The target was a nucleotidyltransferase from the FCB group of bacteria, and the sequence used may be only one domain of it. The site under study sets a mixed chemical problem. Acidic side chains (Glu11, Glu102, Asp105, Glu109, Asp113, Asp117) are interspersed with greasy ones (Leu10, Phe98, Phe106, Phe116, Phe119, Val120), and basic Arg126 sits near one edge. A partner must therefore answer charge and bury hydrophobic surface within a small area.

Target: MNHGLTSHNLEVIGGILGTLAPKITQVDLFGSRSTGNYRPNSDVDILLHGNLNQEEIDRLWTLFHESNLPLSVDITSYELTHYAPLKAHMDRVRKTLFTQQELLDFQAETSSDSDFDTFVKKTAKRVQGEDK

The binder was a nanobody, numbered sequentially along the chain shown rather than by an antibody scheme. It met the site with several arginines in its first two CDRs and a short CDR3.

Starting nanobody: QVQLQESGGGLVQAGGSLRLSCAASGNIFRLNPMGWYRQAPGKEREFVAAIRRYRPPRYADSVKGRFTISRDNAKNTVYLQMNSLKPEDTAVYYCASIRYDYWGQGTQVTVSS

Predicted complex (target, then binder):
Amino acid sequence: MNHGLTSHNLEVIGGILGTLAPKITQVDLFGSRSTGNYRPNSDVDILLHGNLNQEEIDRLWTLFHESNLPLSVDITSYELTHYAPLKAHMDRVRKTLFTQQELLDFQAETSSDSDFDTFVKKTAKRVQGEDK
Amino acid sequence: QVQLQESGGGLVQAGGSLRLSCAASGNIFRLNPMGWYRQAPGKEREFVAAIRRYRPPRYADSVKGRFTISRDNAKNTVYLQMNSLKPEDTAVYYCASIRYDYWGQGTQVTVSS
């Protein structure tokens, strides 16, 4: 997909969305960046799949607003979208930006060094099949 | 599905060096933290080193300054460069995809005095 986003753009976007990684099952683009008809300063139109409530969507808006990303990010929930013409448009043009697995990897990437050290040490003591 | 295969173990004299390799199948490696763990006979498995994609590597205190973990994303491979080896480094070394709990079968490292 030619979406015109740099690696740094993707790192910021993935890191913010990763804060809700277990609840987000897929991230799509659905605007001009999904169709290839974008300009360098075009908005990033993000479509989230998953069991998200409006409060969680509002928090993501806040996190993007507070970020240093030089692009405007528009966040829409697929499951909370009930206006049929918009949903039909999304289905026609949406292209996957991140899988759930990629978001979970971003979540691990953004962990503090202290939390990461705890996680890796805990993994050493895990008997296969014991956790979860 | 991810499969992990370690190589590069062997017998080495104290003060020597070895380089372990871990080849991963599948594309999960690109963003997933990878790590090395070891288990000596009669001891619990312990953390050695871990590497994330964009953050500096992390090490157990017992290996800091002697071991270096690195990754080659194009080859889907993780390395452990082991310098200044000591007899207490003798163990089976395991490569792991840490988040998904995938483990290799291990490679033996034996450090003689």

Structures and outcomes alike were computed by a model, and nothing was measured. In each round, one or more mutations were made to the best design so far.

Round 1 combined histidine in place of Arg58 (CDR2) with tyrosine in place of Ile98 (CDR3). Due to these mutations, the interaction was predicted to be undermined, and both were dropped. Arg58 had formed salt bridges with the target's Asp113 and Asp117 and lain against Phe116, while Ile98 had rested on Phe119, Val120 and Thr123. Neither replacement was placed reliably by the model. Histidine, weakly charged at neutral pH, was probably a poorer match for two acids, but the two effects cannot be separated.

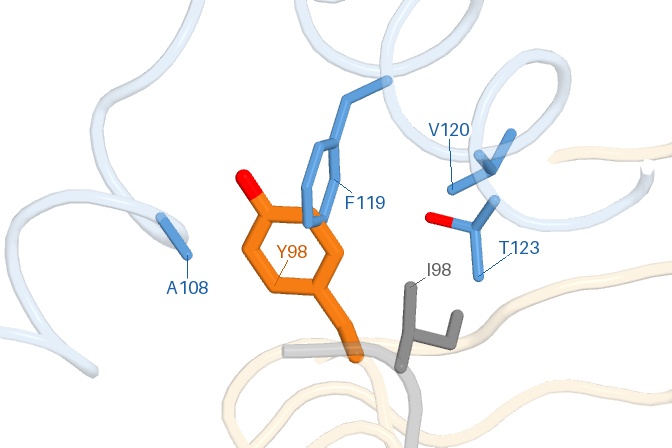
Tyrosine in place of Ile98, laid onto the earlier design's pose, with the new side chain orange, the old one gray and target residues Ala108, Phe119, Val120 and Thr123 blue. The close-ups each come from a single predicted structure, whose polar contacts are dashed; the text follows the consensus of the predictions, so the two can differ.

Round 2 brought histidine in place of Arg52 (CDR2) and lysine in place of Tyr100 (CDR3). In summary, the predicted direction for binding was downward, and the best design so far was kept. Arg52 had held Asp113 in a salt bridge, bonded through its side chain to the backbone of Ser111, and packed on Glu109 and Phe116. Tyr100 had hydrogen-bonded to the target's Gln101 and Asp105. The new residues had no dependable placement. Loss of arginine's full charge may have contributed.

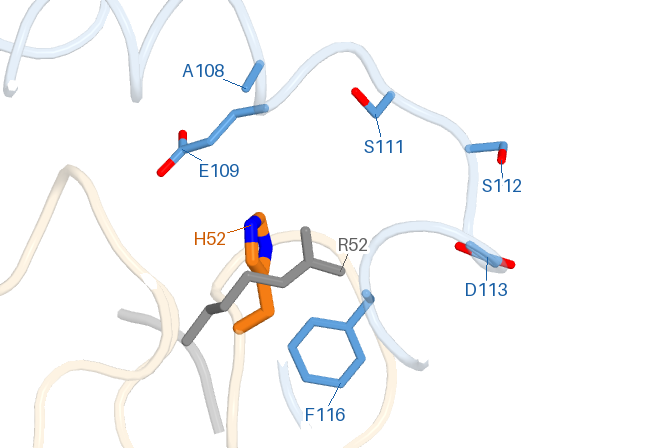
Histidine in place of Arg52, with target residues Ala108, Glu109, Ser111, Ser112, Asp113 and Phe116.

Round 3 tested lysine in place of Arg52 together with glutamine in place of Arg58. Relative to the best design so far, binding was predicted to deteriorate, so neither was carried forward. Both arginines had engaged Asp113, and Arg58 had also reached Asp117. Lysine preserves a positive charge but glutamine does not, so a charge deficit opposite the two acids is a plausible cause. The model gave no trustworthy contacts for either newcomer.

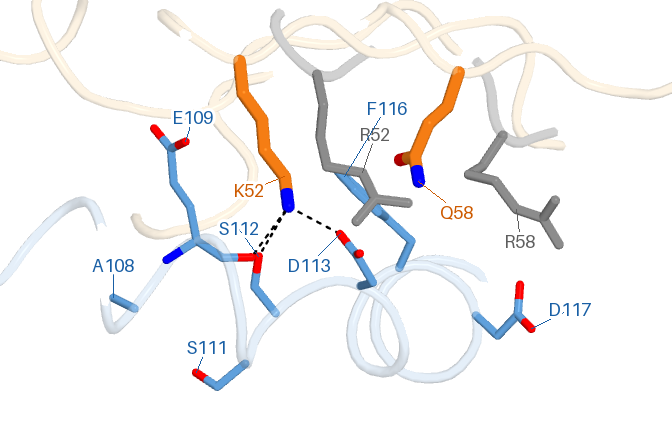
Lysine in place of Arg52 and glutamine in place of Arg58, with target residues Ala108, Glu109, Ser111, Ser112, Asp113, Phe116 and Asp117.

Round 4 made a single mutation, phenylalanine in place of Tyr54 (CDR2). With it, the complex was expected to form about as readily as before, and the best design so far stayed in place. The backbone hydrogen bond from position 54 to Glu109 persisted, and the new ring also packed on Ser7, Leu10 and Phe106. Arg55 gained a salt bridge with Glu11. Why these apparent gains brought no predicted benefit is not evident from the contacts.

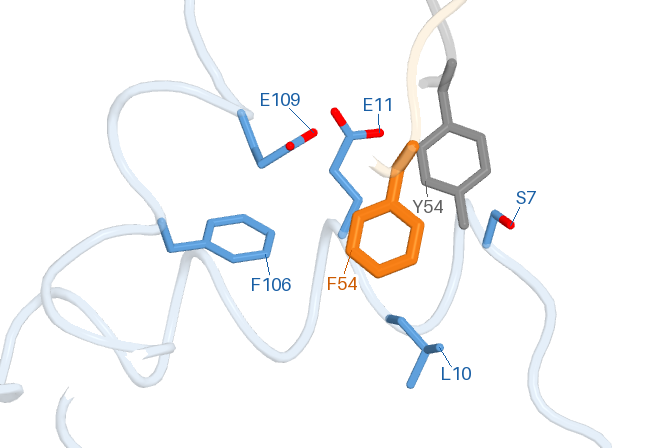
Phenylalanine in place of Tyr54, with target residues Ser7, Leu10, Glu11, Phe106 and Glu109.

Round 5 put glutamate in place of Arg52, alone. This mutation was expected to weaken the complex with the target, and it was discarded. The arginine's salt bridge with Asp113 could not survive the change, and the glutamate itself was not confidently positioned. The likeliest reason is repulsion, since an acid now faced Asp113 and Glu109.

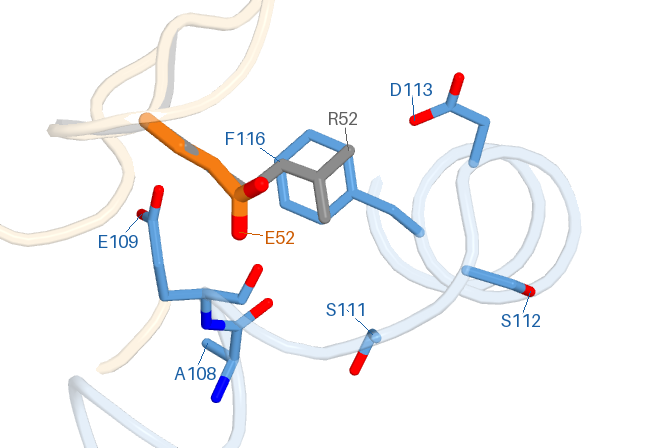
Glutamate in place of Arg52, laid onto the earlier design's pose, with target residues Ala108, Glu109, Ser111, Ser112, Asp113 and Phe116.

Round 6 joined methionine in place of Pro33 (CDR1), lysine in place of Arg53 (CDR2) and threonine in place of Tyr100. The predicted effect on binding was unfavorable, and all three were set aside. Pro33 had packed on Ala108 and Phe116, Arg53 had bonded to Glu109 through its backbone, and Tyr100 had contacted Gln101 and Asp105. None of the substitutes settled into a clear position, and the contacts do not show which one did the harm.

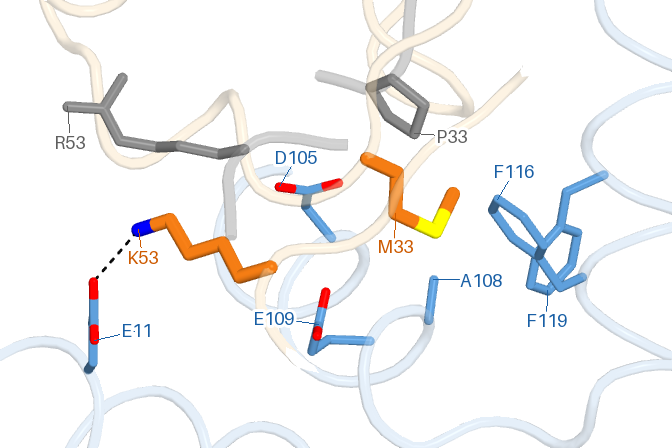
Methionine in place of Pro33 and lysine in place of Arg53, with target residues Glu11, Asp105, Ala108, Glu109, Phe116 and Phe119.

Round 7 paired phenylalanine in place of Leu31 (CDR1) with isoleucine in place of Arg52. Due to the pair, the interaction was predicted to be undermined, and the design was left as it was. Leu31 had packed on Glu102, whereas Arg52 had carried the salt bridge with Asp113. An uncharged isoleucine cannot replace that bridge, which may explain the result, although the Leu31 mutation was not tested separately and neither new side chain was modelled with confidence.

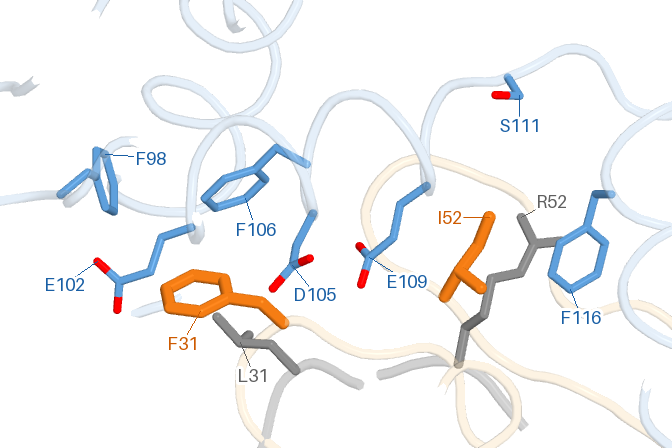
Phenylalanine in place of Leu31 and isoleucine in place of Arg52, with target residues Phe98, Glu102, Asp105, Phe106, Glu109, Ser111 and Phe116.

Round 8 placed alanine at Asp101 (CDR3). In summary, the predicted direction for binding was upward, and the mutation was adopted. Asp101 had only grazed Arg126, Gln128 and Gly129, without a salt bridge to the arginine. Alanine packed on Arg126 and formed a backbone-to-backbone hydrogen bond with Gly129, while Arg52 added a bond to the backbone of Ala108. Possibly a negative charge was simply ill suited to a largely acidic site.

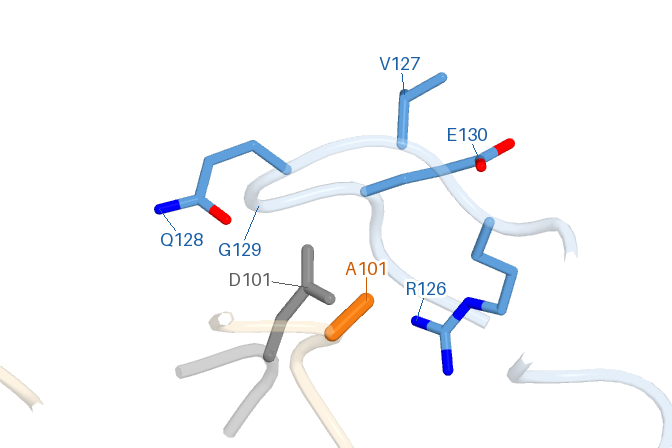
Alanine in place of Asp101, with target residues Arg126, Val127, Gln128, Gly129 and Glu130.

Round 9 introduced phenylalanine in place of Ile28, lysine in place of Asn32 (both CDR1) and serine in place of Tyr100. Relative to the best design so far, binding was predicted to improve greatly, and all three were carried forward. Ile28 had made no steady contact; Phe28 packed on Phe98, Glu102 and Phe106. Asn32 had just brushed Asp105; Lys32 formed a salt bridge with it. Ser100 hydrogen-bonded to the same aspartate through both side chain and backbone. Arg30 lost its salt bridge with Glu102. Added hydrophobic burial and charge pairing probably both helped, but the shares are unknown.

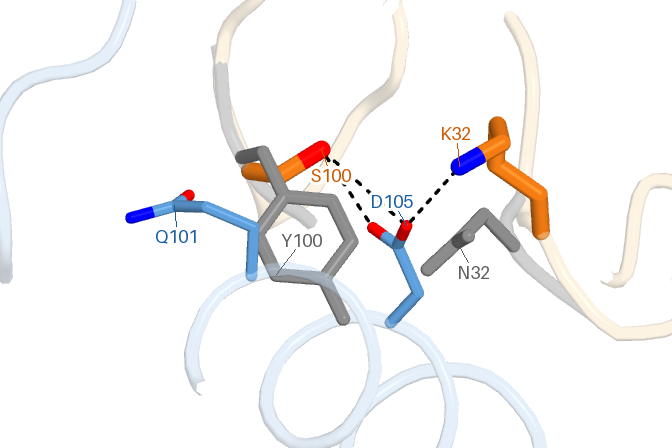
Lysine in place of Asn32 and serine in place of Tyr100, the old binder laid onto the new pose, with target residues Gln101 and Asp105.

Round 10 replaced Tyr102 (CDR3) with histidine. The complex was expected to form less readily, and the tyrosine was retained. Tyr102 had packed on the target's Gln101, a contact that histidine reduced to a light touch. The smaller, more polar ring probably offered less surface for packing.

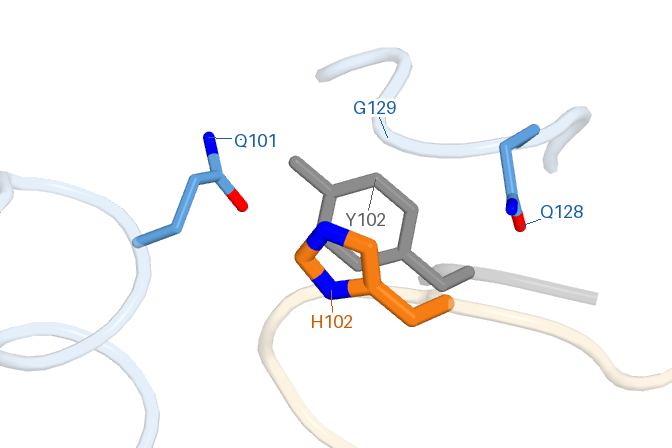
Histidine in place of Tyr102, with target residues Gln101, Gln128 and Gly129.

Round 11 coupled glutamine in place of Phe28 with leucine in place of Ile98. The pair was expected to weaken the complex severely, and it was rejected. Gln28 kept Glu102, with a hydrogen bond, but lost Phe98 and Phe106. Leu98 kept Phe116 and Phe119 but lost Val120, and its backbone bond moved from Thr123 to Arg126. Exchanging an aromatic side chain for a polar one beside two phenylalanines was probably costly, though the leucine may share the blame.

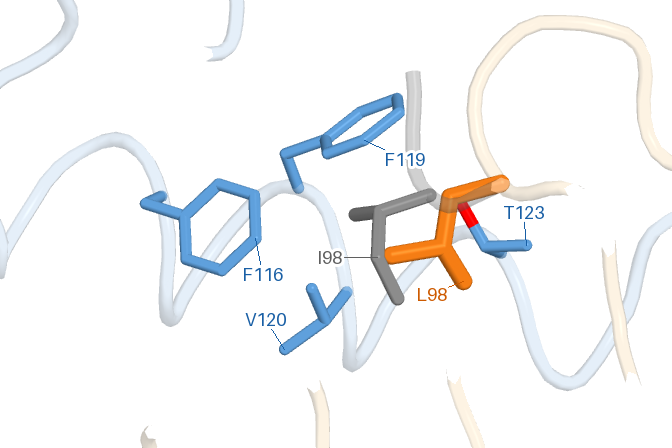
Leucine in place of Ile98, with target residues Phe116, Phe119, Val120 and Thr123.

Round 12 set tyrosine in place of Pro33. Its predicted effect on binding was strongly unfavorable, and the proline stayed. By this stage Pro33 packed on Asp105, Ala108, Glu109 and Phe116; the tyrosine had no credible placement. A much larger side chain may not have fitted among those neighbors.

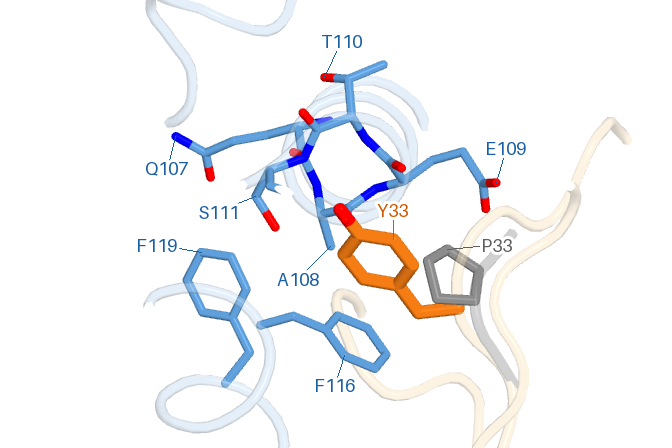
Tyrosine in place of Pro33, laid onto the earlier design's pose, with target residues Gln107, Ala108, Glu109, Thr110, Ser111, Phe116 and Phe119.

Round 13 combined methionine in place of Leu31 with glutamine in place of Ala101. Due to these mutations, the interaction was predicted to be reinforced, and both were adopted. Met31 kept the leucine's packing on Glu11 and Phe106 and added Glu109. Gln101 still packed on Arg126 and gained packing and a hydrogen bond with Thr123. The binder's Arg99 also no longer sat close to the like-charged Arg126. Longer side chains with more reach may account for the gain, but neither was tested alone.

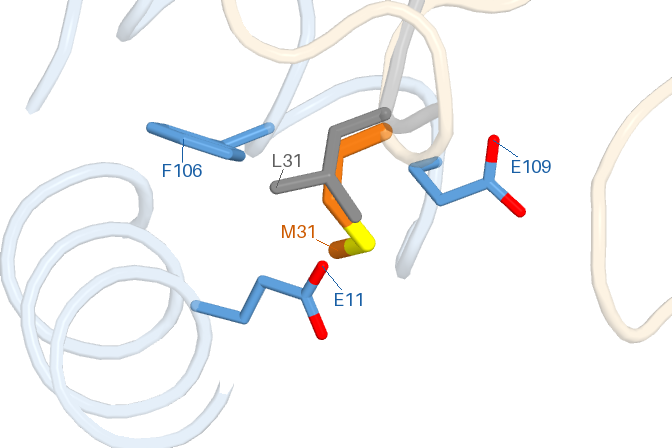
Methionine in place of Leu31, with target residues Glu11, Phe106 and Glu109.

Round 14 grouped tyrosine in place of Arg30 (CDR1), glycine in place of Ala50 (CDR2) and phenylalanine in place of Tyr102. In summary, binding was predicted to move in neither direction, and the best design so far was unchanged. Arg30's salt bridge with Glu11 disappeared, as did Ala50's packing on Phe116, yet Phe102 still packed on the target's Gln101 and Arg99 gained contact with Asp105. Whether each change was harmless or losses were offset cannot be told.

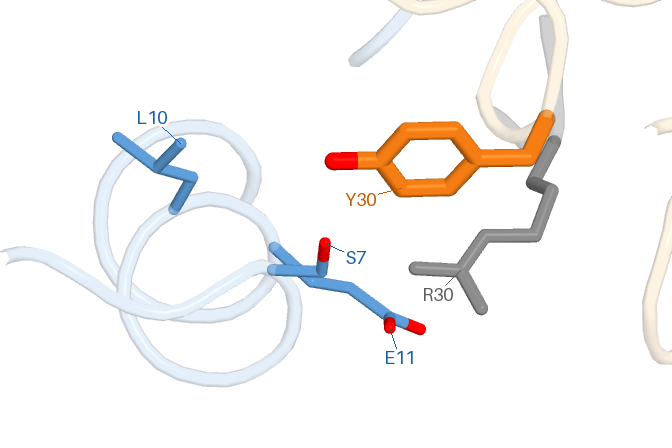
Tyrosine in place of Arg30, with target residues Ser7, Leu10 and Glu11.

Round 15 assembled serine in place of Phe28, leucine in place of Ile98 and phenylalanine in place of Tyr102. Relative to the best design so far, binding was predicted to deteriorate sharply, and none was kept. Phe28 had packed on Leu10, Phe98, Glu102 and Phe106; Ser28 made no steady contact. Leu98 again lost Val120, along with its backbone bond to Thr123, and Phe102 merely skimmed Gln128. Serine is too small and polar to fill a phenylalanine's place, a likely but unisolated cause.

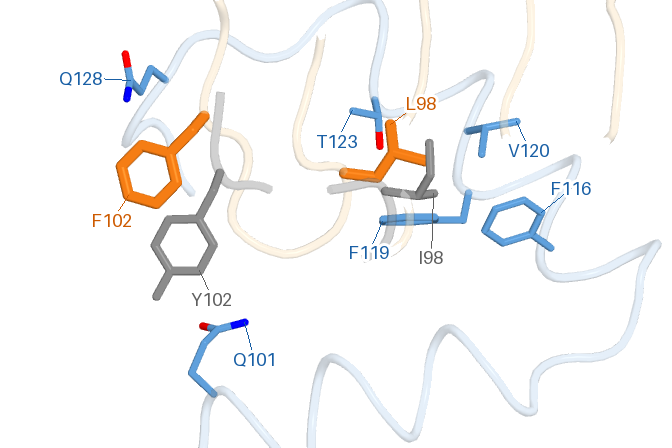
Leucine in place of Ile98 and phenylalanine in place of Tyr102, with target residues Gln101, Phe116, Phe119, Val120, Thr123 and Gln128.

Round 16 exchanged Arg52 for leucine, alone. The complex was expected to form far less readily, and the arginine was kept. It had bridged Asp113, bonded to the backbones of Ala108 and Ser111, and packed on Glu109 and Phe116. Leucine, which was not placed with confidence, can offer neither charge nor side-chain hydrogen bonds, the probable reason for the decline.

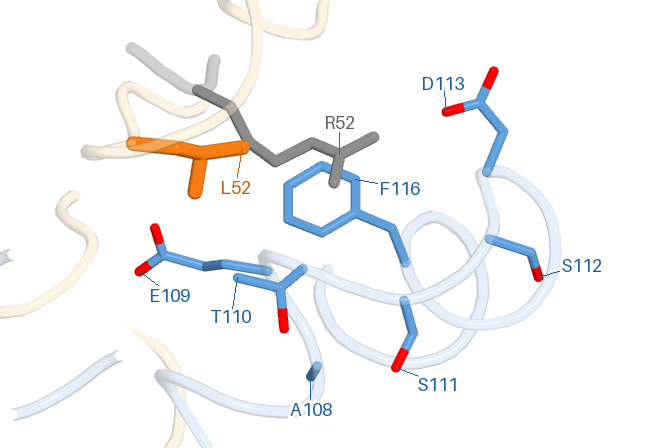
Leucine in place of Arg52, with target residues Ala108, Glu109, Thr110, Ser111, Ser112, Asp113 and Phe116.

Round 17 installed arginine in place of Ser100. This mutation was expected to weaken the complex greatly, and it was not accepted. Arg100 still packed on the target's Gln101, but both hydrogen bonds to Asp105 vanished. The binder's own Gln101 let go of Thr123, and Tyr102 lost its packing. The bulk of arginine probably disturbed the loop, outweighing any attraction to the aspartate.

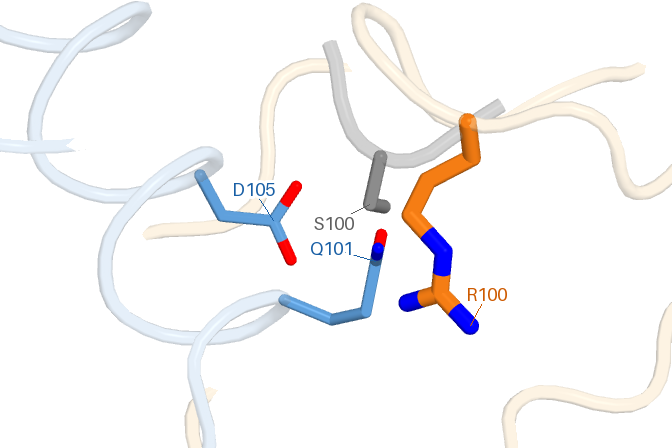
Arginine in place of Ser100, with target residues Gln101 and Asp105.

The best design overall was the one adopted in round 13. It differed from the start by Phe28, Met31, Lys32, Ser100 and Gln101, and was predicted to bind far better.

Final nanobody: QVQLQESGGGLVQAGGSLRLSCAASGNFFRMKPMGWYRQAPGKEREFVAAIRRYRPPRYADSVKGRFTISRDNAKNTVYLQMNSLKPEDTAVYYCASIRSQYWGQGTQVTVSS

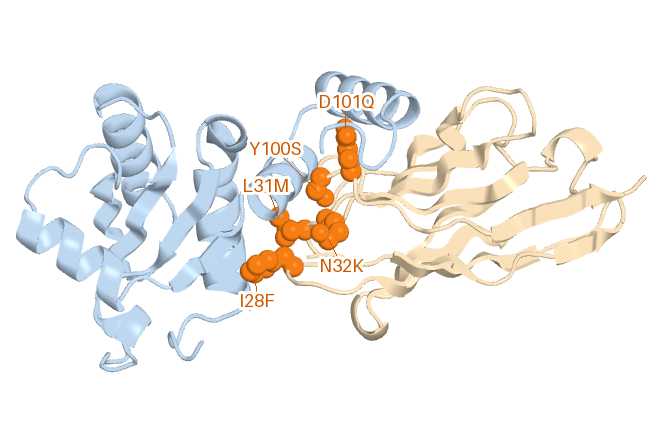
The whole final complex, target pale blue and binder pale orange, with the side chains that differ from the start shown as orange spheres.

Taken together, the predictions favor a binder that answers this site's acids with well-placed positive charge and fills its greasy patches with fitted hydrophobic groups. Position 52 is the clearest case: arginine was preferred over every replacement tried, and glutamate and leucine each failed alone. Lysine at 32, opposite Asp105, and arginine at 58, facing Asp117, look useful, though both were judged only in combination. Position 28 appears to want a large aromatic side chain against Phe98 and Phe106, since both polar replacements accompanied steep predicted losses, albeit alongside leucine at 98. Isoleucine at 98 and methionine at 31 are reasonable choices on similarly shared evidence. Proline suits position 33, where tyrosine alone was predicted to be very damaging. In CDR3, small serine at 100 is favored over arginine, an aromatic ring at 102 over histidine, and an uncharged residue at 101 over aspartate. Position 54 tolerates either tyrosine or phenylalanine. The main things to avoid are acids facing the acidic patch, polar residues in the phenylalanine pocket, and bulk where proline 33 or serine 100 sits.